The target was the LexA repressor from Eubacteriales.

Target sequence: MATSFTRSNLNKTSEIILDYVKNYIAQNGYPPSVRDICQGVGIKSTSTVHSHLKRLEELGQLEYKSGKRRAICVADEPAETVLLHRSTAVWLPLIGTVTAGVPILATQQIEKYIPFAEDSFSDPEHLFMLRVRGDSMKDAAILEDDLVIVRQQQQADYGSIIVALIEDEATVKRFIRHNGQPYLKPENPAYRLIPFFADNCRILGKVVGVFREY

Starting binder, a 72-residue minibinder: QRRRENFAVLYALRRFFRFQLEAVPAGSAEARALRRNFRENFRRIFRELFPDLADEADEYEEFFASGLGLNQ

Backbone model:
């Protein structure tokens, strides 16, 4: 026999854990770990907390794995909002290096996140960063190993510096109109204009900034 | 405070993929690939940011991924 008071005390302890989890998410914007629960409710054994969480999930009181039950529907929007109000940084993903022959959209591997002050950008949720490879934009002061800050968008005004896809290969160039047609212009005399009117040409976004460390 | 900023990174990751998911048809091959790519990036970044929570990674992944399911 597990305990002499198993039904009553387990229900009370499970309720305490459930209330702790709900309050923790409401206050912090993310779920507590098992260790956080142990400390918060005064339980020494992580295996005991694991057992209660599993039971709560089985009873439909907690959506802990798979997301299949509605008994606890912790709305992500309030939790994310709580966390953002407490954070003083916006984090931009560094997608990696812009190189020919690497299909950026199909195999996105985020290298890391780079923090900026929260009011550095008007729409930070649409921004990402890429590392520049090559010197095709040097006359626009965009050098190899620079990080370009890119606003995700499907259209851009002529004259903008953009990140463009041609047959799934990404490049940073100036978007221009030439003989009535869209072209990509390298900002380097050693390179030629690139036609940008084939069916598999797409704009990924507009370059809105450059970050460089020495 | 470090923990809070590490979770802010995970929310930024989710927002990056949510924006892309909104641009493709629900149930499409593109949408499935984006969700798979989100989970692959999440697992790698979570392990880097929270190495001492590795045995709870699935629970955190499901918590963050539930927001991406809203585009179905």
């Amino acid at each position: 026999m597990a305990t002499s008071f198993t039904r009553s005390n387990l229900n009370k302890t499970s309720e305490i854990i459930l209330d702790y989890v709900k309050n923790y998410i409401a206050q912090n914007g993310y779920p507590p770990s098992v260790r956080d629960i142990c400390q918060g409710v005064g339980i020494k054994s992580t295996s005991t907390v694991h057992s209660h969480l599993k039971r709560l999930e089985e009873l439909g009181q907690l959506e802990y794995k798979s997301g299949k039950r509605r008994a606890i529907c912790v709305a992500d929007e309030p939790a994310e909002t709580v966390l953002l109000h407490r954070s003083t940084a916006v984090w931009l993903p560094l997608i990696g290096t812009v190189t020919a022959g690497v299909p950026i959209l199909a195999t996105q591997q985020i290298e890391k996140y780079i923090p900026f002050a929260e009011d550095s950008f008007s729409d930070p949720e649409h921004l990402f960063m890429l590392r520049v490879r090559g010197d095709s934009m040097k006359d626009a002061a965009i050098l190899e190993d620079d990080l370009v800050i890119v606003r995700q968008q499907q259209q851009a005004d002529y004259g903008s510096i953009i990140v463009a896809l041609i047959e799934d290969e990404a490049t940073v160039k100036r978007f221009i109109r030439h003989n009535g047609q869209p072209y990509l212009k390298p900002e380097n005399p050693a390179y030629r204009l690139i036609p940008f009117f084939a069916d598999n040409c797409r704009i990924l976004g507009k370059v809105v900034g450059v970050f460089r460390e020495y | 405070q470090r923990r809070r900023e590490n979770f802010a990174v995970l929310y930024a990751l989710r927002r990056f993929f949510r924006f892309q998911l909104e641009a493709v048809p629900a149930g499409s091959a593109e949408a499935r690939a984006l969700r798979r790519n989100f989970r692959e990036n999440f697992r790698r970044i979570f392990r880097e940011l929270f190495p001492d929570l590795a045995d709870e990674a699935d629970e955190y992944e499901e918590f963050f991924a539930s927001g991406l399911g809203l585009n179905q």

All structures and binding outcomes here were computed predictions, not measurements.

The first mutant combined F63Y and F64L in binder helix 3, and it ranked lower than its parent, the starting design. F63 had packed against target P31, and the tyrosine kept that contact while also reaching A71, I72 and C73. Position 64 made no lasting contact with either side chain. Elsewhere, binder R4 and E5 lost hydrogen bonds to target R86 and S87, so the local gain came with distant losses. Neither mutation was kept.

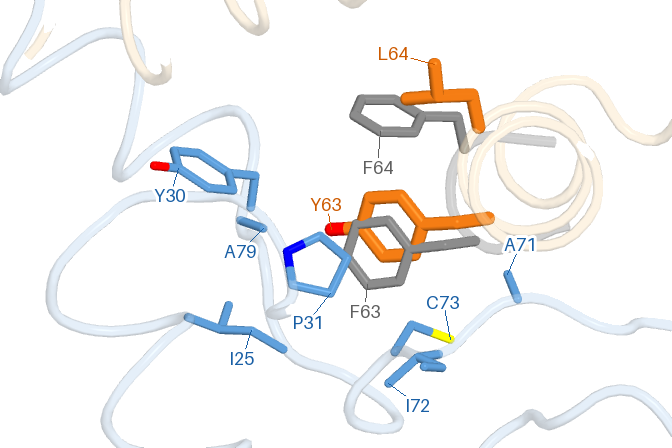
F63Y and F64L near target P31, A71, I72 and C73, with old side chains in gray, new ones in orange and target residues in blue. Each close-up shows one of several predicted models, with close polar atoms joined by dashes; the discussion ignores those that don't recur across predictions.

I45M, in helix 2, was predicted to be harmless but no help. Isoleucine had rested on target I110 and Y113, whereas methionine touched only Y113. The site apparently tolerated a more flexible hydrophobic side chain, and the parent kept I45.

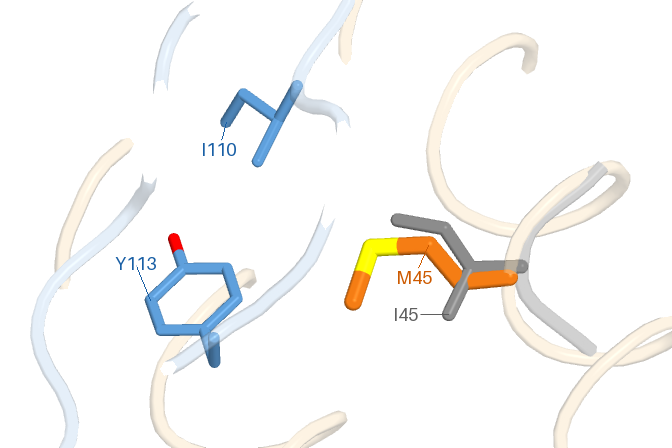
I45M beside target I110 and Y113.

With Y11L in helix 1 and N37Y in helix 2, predicted affinity decreased sharply. Y11 had hydrogen-bonded to the backbone of target G29 and packed on E80 and L83, while N37 had bonded to the backbone of target Q108. Leucine has no hydroxyl to offer, and tyrosine is much bulkier than asparagine, so either change could have hurt. The mutant could not be placed reliably on the target, leaving its contacts unknown.

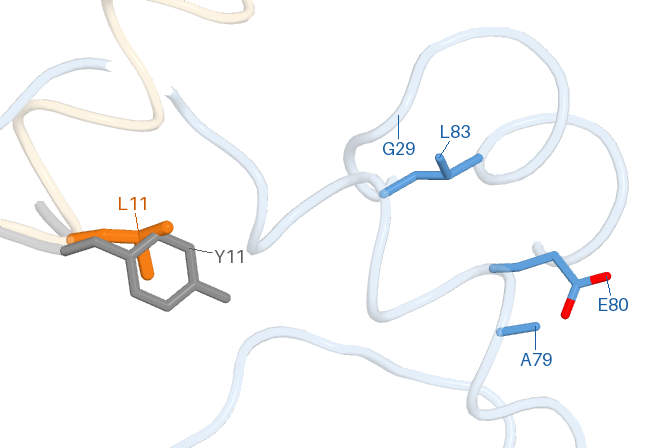
Y11L with target G29, E80 and L83.

L13M, in helix 1, was predicted to improve binding greatly. Like leucine, methionine packed against the target strand residue Y113, although the backbone hydrogen bond to it disappeared. Binder R4 gained packing on target L83 and binder F17 on Q108, while binder A12 and F16 gave up contact with W91 and I110. The unbranched side chain may have let the helix settle more comfortably, but the contacts did not explain so large a gain. This mutant became the parent.

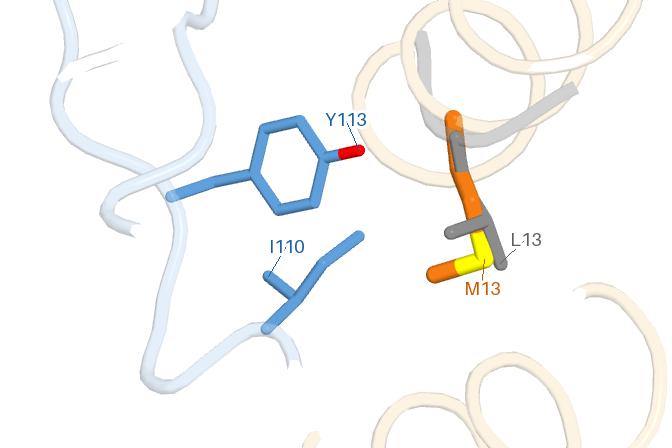
L13M next to target I110 and Y113.

Pairing R15K in helix 1 with L34Q in helix 2 gave a mutant predicted to bind more weakly. R15 had formed a salt bridge with target E80 and packed on L84. Lysine, despite its matching charge, lay against E125 instead. L34 had covered target P103 and A106, and glutamine traded that hydrophobic contact for a hydrogen bond to the L105 backbone. Either exchange could have been costly, and both were dropped.

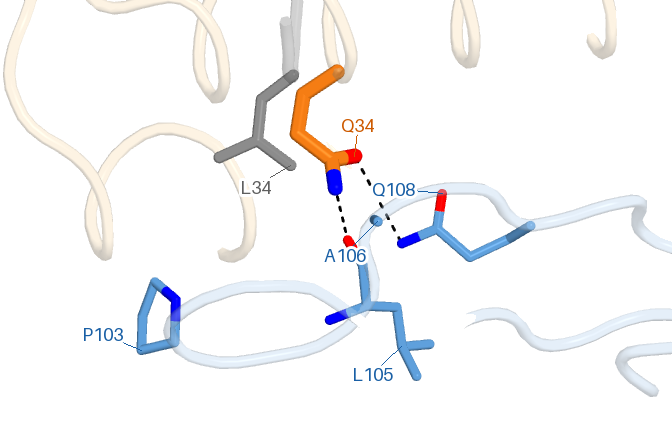
L34Q among target P103, L105, A106 and Q108.

F19Y, in helix 1, left predicted affinity essentially unchanged. Both rings packed on target H126 and Q152, and the added hydroxyl found no hydrogen-bonding partner on the target. F19 stayed.

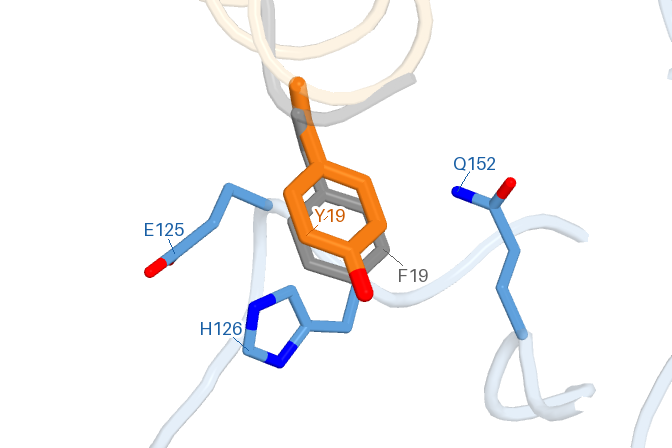
F19Y with target E125, H126 and Q152.

The mutant carrying F19L and the loop mutation L70Y ranked about level with the parent. Leucine 19 held on to target H126 and touched E125 in place of Q152, while position 70 had no stable contact before or after. Position 19 therefore seemed not to require an aromatic ring. The parent was retained.

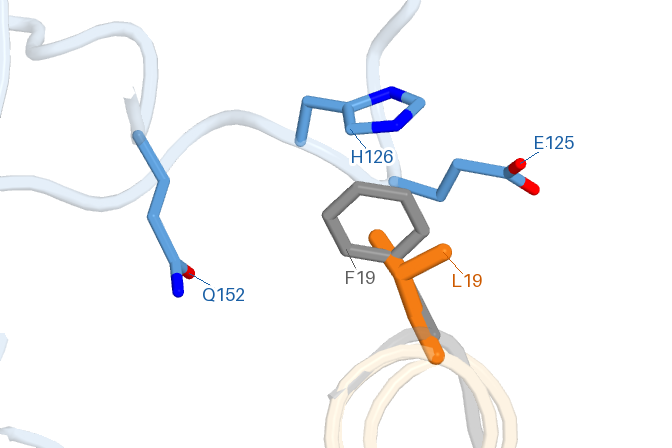
F19L with target E125, H126 and Q152.

F19L together with N41W, in helix 2, was predicted to impair binding severely, and no trustworthy arrangement of the complex emerged. N41 had hydrogen-bonded to the backbone of target Q108 and I110, a job that suits a small amide able to both donate and accept. Since F19L had been tolerated in the previous mutant, the likelier cause was tryptophan, which could have crowded this edge of the target strand and could not replace the amide.

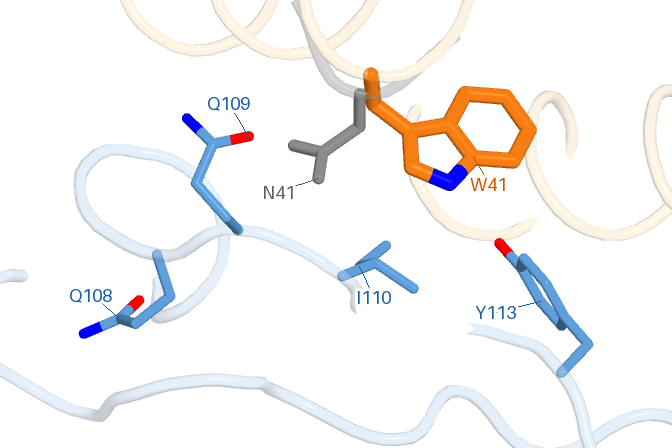
N41W beside target Q108, Q109, I110 and Y113.

Combining the reversion M13L with E62W in helix 3 was predicted to be very harmful. Leucine regained its backbone hydrogen bond to target Y113 and packed on I110, but binder F17 lost target Q108. E62 had lain against target Y64 and K65, and the uncharged tryptophan lay against E63 and K65. Undoing the earlier gain at position 13 could have accounted for much of the drop, so the cost of tryptophan remained uncertain. The parent kept M13 and E62.

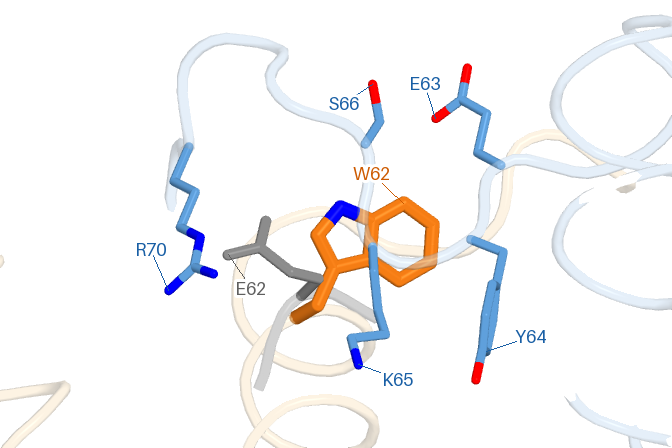
E62W near target E63, Y64 and K65.

D52E and E56Q, both in the loop before helix 3, decreased predicted affinity. The backbone of D52 had hydrogen-bonded to target R35, whereas E52 made no persistent contact. Glutamine 56 preserved the glutamate's packing on target S33 and V34 and its hydrogen bond to the V34 backbone. The loss might have come from the missing bond at position 52 or from removing a negative charge near R35.

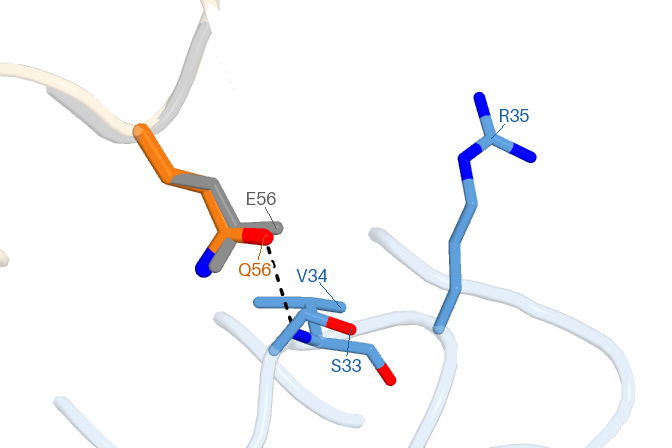
E56Q against target S33, V34 and R35.

A mutant at the same positions, D52Q with E56F, also ranked lower than the parent. Position 52 again let go of target R35. Phenylalanine packed on target S33, V34 and R35, but its side chain could not hydrogen-bond to the V34 backbone. The two loop mutants suggested a preference for the original acidic pair, without showing which member mattered more. D52 and E56 stayed.

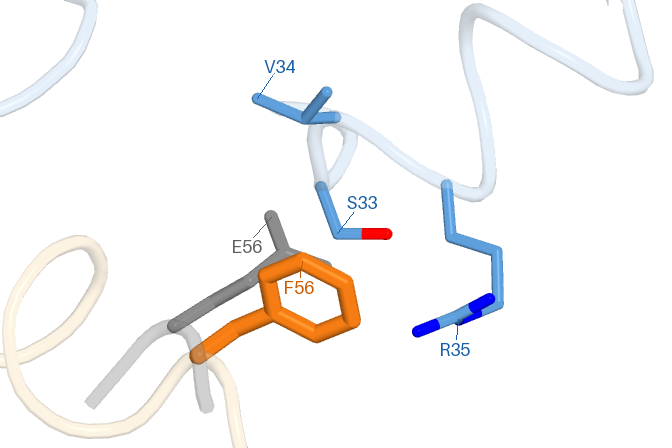
E56F against target S33, V34 and R35.

F16L, in helix 1, was predicted to bind far more weakly. The phenylalanine had sat on a hydrophobic patch formed by the target strand residues P93, I95 and F128. Leucine kept P93 and touched L105 but no longer reached I95 or F128, and the salt bridge from binder R14 to target D76 was also lost. This patch probably needed the breadth of an aromatic ring.

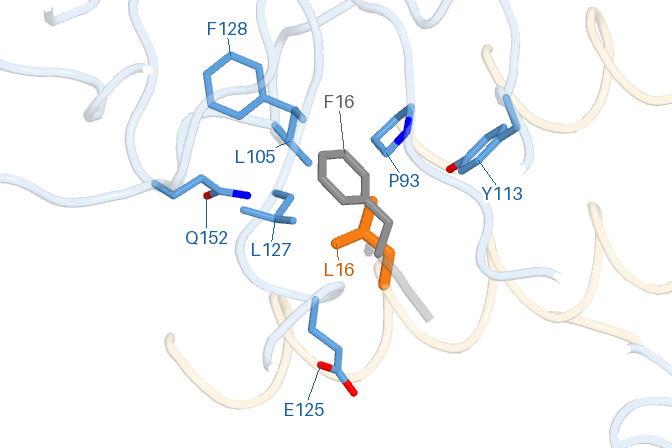
F16L among target P93, L105 and F128.

E62Q, in helix 3, was predicted to impair binding. Glutamate had packed on target Y64 and K65, but glutamine left both and only grazed target E57. Because the two side chains are nearly the same shape, the negative charge was probably what held this position near the lysine. That reading was also compatible with the earlier E62W mutant.

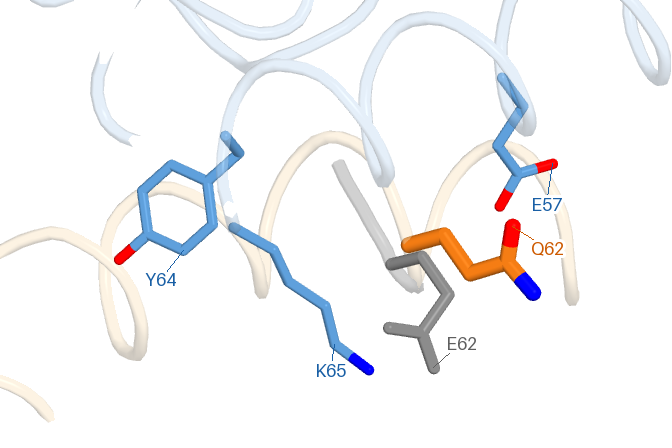
E62Q with target E57, Y64 and K65.

Y11Q, in helix 1, ranked far below the parent. Glutamine still packed on target E80 and L83 but lost the hydrogen bond to the G29 backbone. The binder shifted on the target, and binder E5 lost its bonds to S87 and W91. Tyrosine's long, rigid side chain seemed to fix the helix in place by linking a target loop to a target helix, which would also fit the result for the mutant containing Y11L.

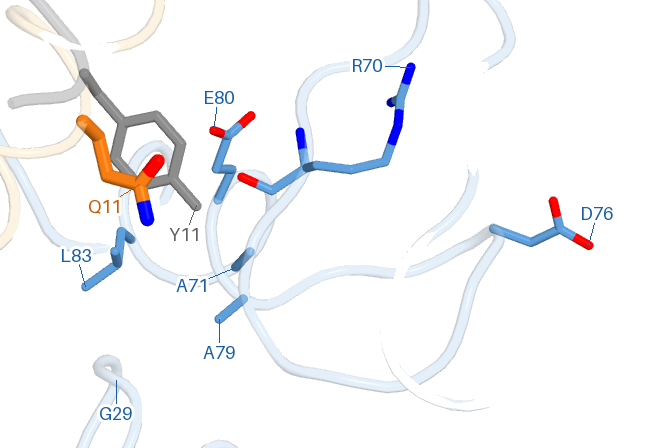
Y11Q with target G29, E80 and L83.

Predicted affinity decreased steeply with A8F in helix 1 and E56L in the loop. A8 had only brushed target L83, S87 and W91. Phenylalanine packed on L83, R86 and S87, but binder R4 lost L83 and R86, and binder E5 lost its bond to S87, as though the ring had displaced its neighbors. Leucine 56 kept none of the glutamate's contacts with target S33 and V34. The two effects could not be separated.

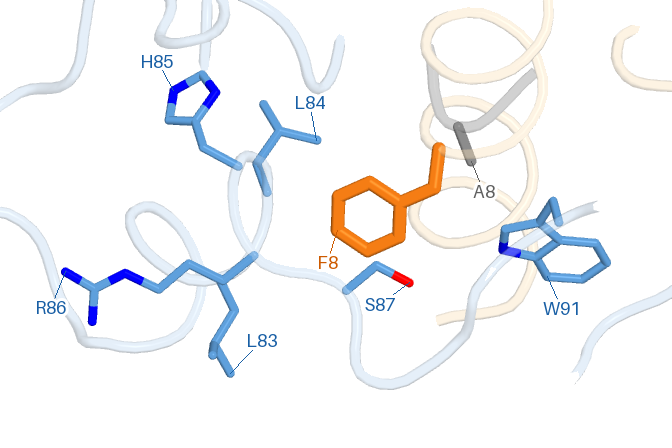
A8F near target L83, R86, S87 and W91.

Q20Y in helix 1 plus F63L in helix 3 was predicted to be strongly harmful. Q20 had hydrogen-bonded to target Q108 and packed on L105, whereas tyrosine merely skimmed F128 and Q152. Leucine 63 touched target A71 instead of P31. The binder as a whole moved, and binder E5 lost its bonds to S87 and W91. Losing the polar link or the ring against proline could each have contributed.

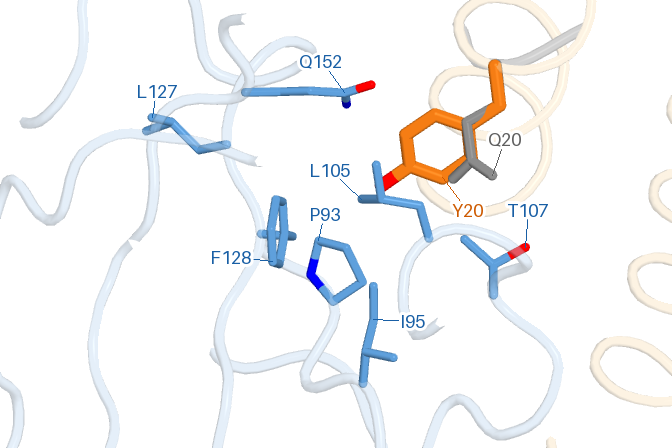
Q20Y near target L105, F128 and Q152.

The mutant with R15Y in helix 1 and L34I in helix 2 was predicted to bind much more weakly. Tyrosine packed on target L84 and E125 but could not form the salt bridge to E80. Isoleucine lost target P103 and kept only faint contact with A106, and the salt bridge from binder R3 to target D36 also broke. As with R15K and L34Q, both positions lost parental contacts, so neither could be singled out.

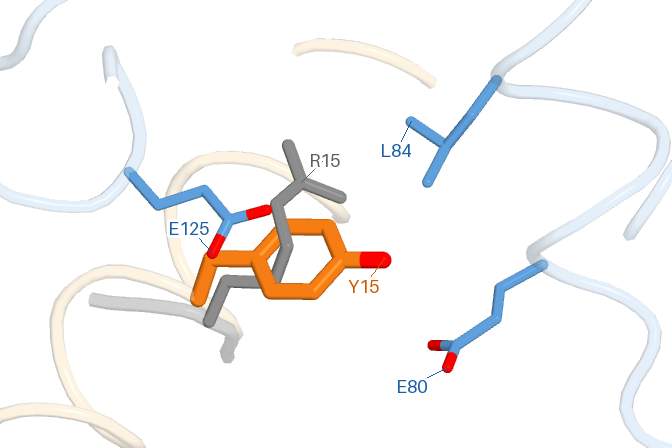
R15Y with target E80, L84 and E125.

F16Y and A23L, both in helix 1, were predicted to improve binding. Tyrosine kept the ring's packing on target P93 and F128, gave up I95, and added packing and a hydrogen bond to Q108. Binder Q20 also gained contact with target Q152. Position 23 had no regular target contact as alanine or leucine. A ring with a polar tip was a plausible source of the gain, but A23L was not tested alone and might have acted through the binder's fold. Both mutations were kept.

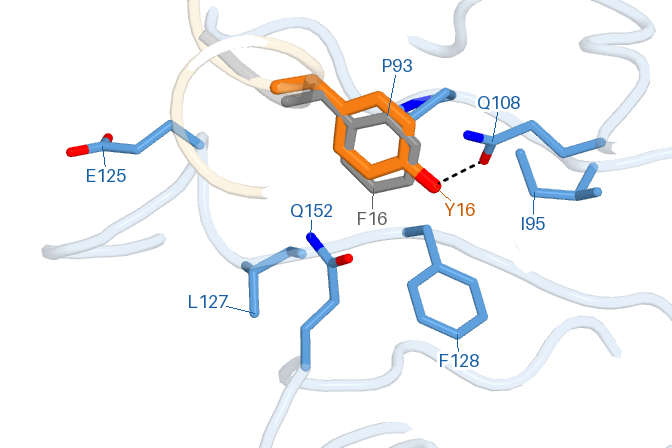
F16Y among target P93, I95, Q108 and F128.

The best design carried L13M, F16Y and A23L. It ranked far higher than the starting binder, and its interface was predicted with confidence.

Final binder: QRRRENFAVLYAMRRYFRFQLELVPAGSAEARALRRNFRENFRRIFRELFPDLADEADEYEEFFASGLGLNQ

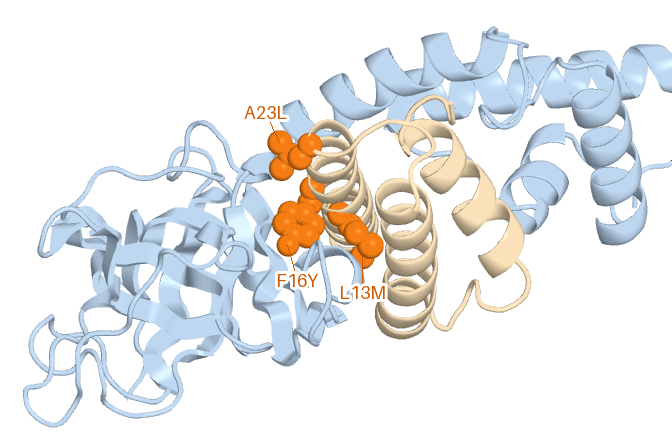
The final complex, with the target in pale blue, the binder in pale orange and side chains that differ from the start as orange spheres.

For this target, the predictions favored an interface carried mainly by binder helix 1. The clearest preferences were methionine over leucine at 13 against target Y113, tyrosine at 11 linking the target's G29 backbone to E80 and L83, and an aromatic ring at 16 on target P93 and F128, with tyrosine also bonding to Q108. The best design also placed binder R14, R15 and R18 around the acidic target residues D76 and E80, and Q20 against target Q108 and Q152.

Outside that helix, the predictions favored keeping binder N37 and N41 against the target backbone at Q108 and I110, L34 on target A106, and F63 on target P31, although these were only changed in pairs. They also favored acidic residues at 52 and 56 near target S33 to R35 and, on more direct evidence, glutamate at 62. Positions 19 and 45 tolerated the similar side chains tried there.

The changes to avoid were removing the rings at 11 or 16, neutralizing E62 and, less certainly, losing R15 or adding bulk at 8, 20, 37 or 41. Extra local packing tended not to raise predicted affinity when hydrogen bonds or salt bridges were lost along with it.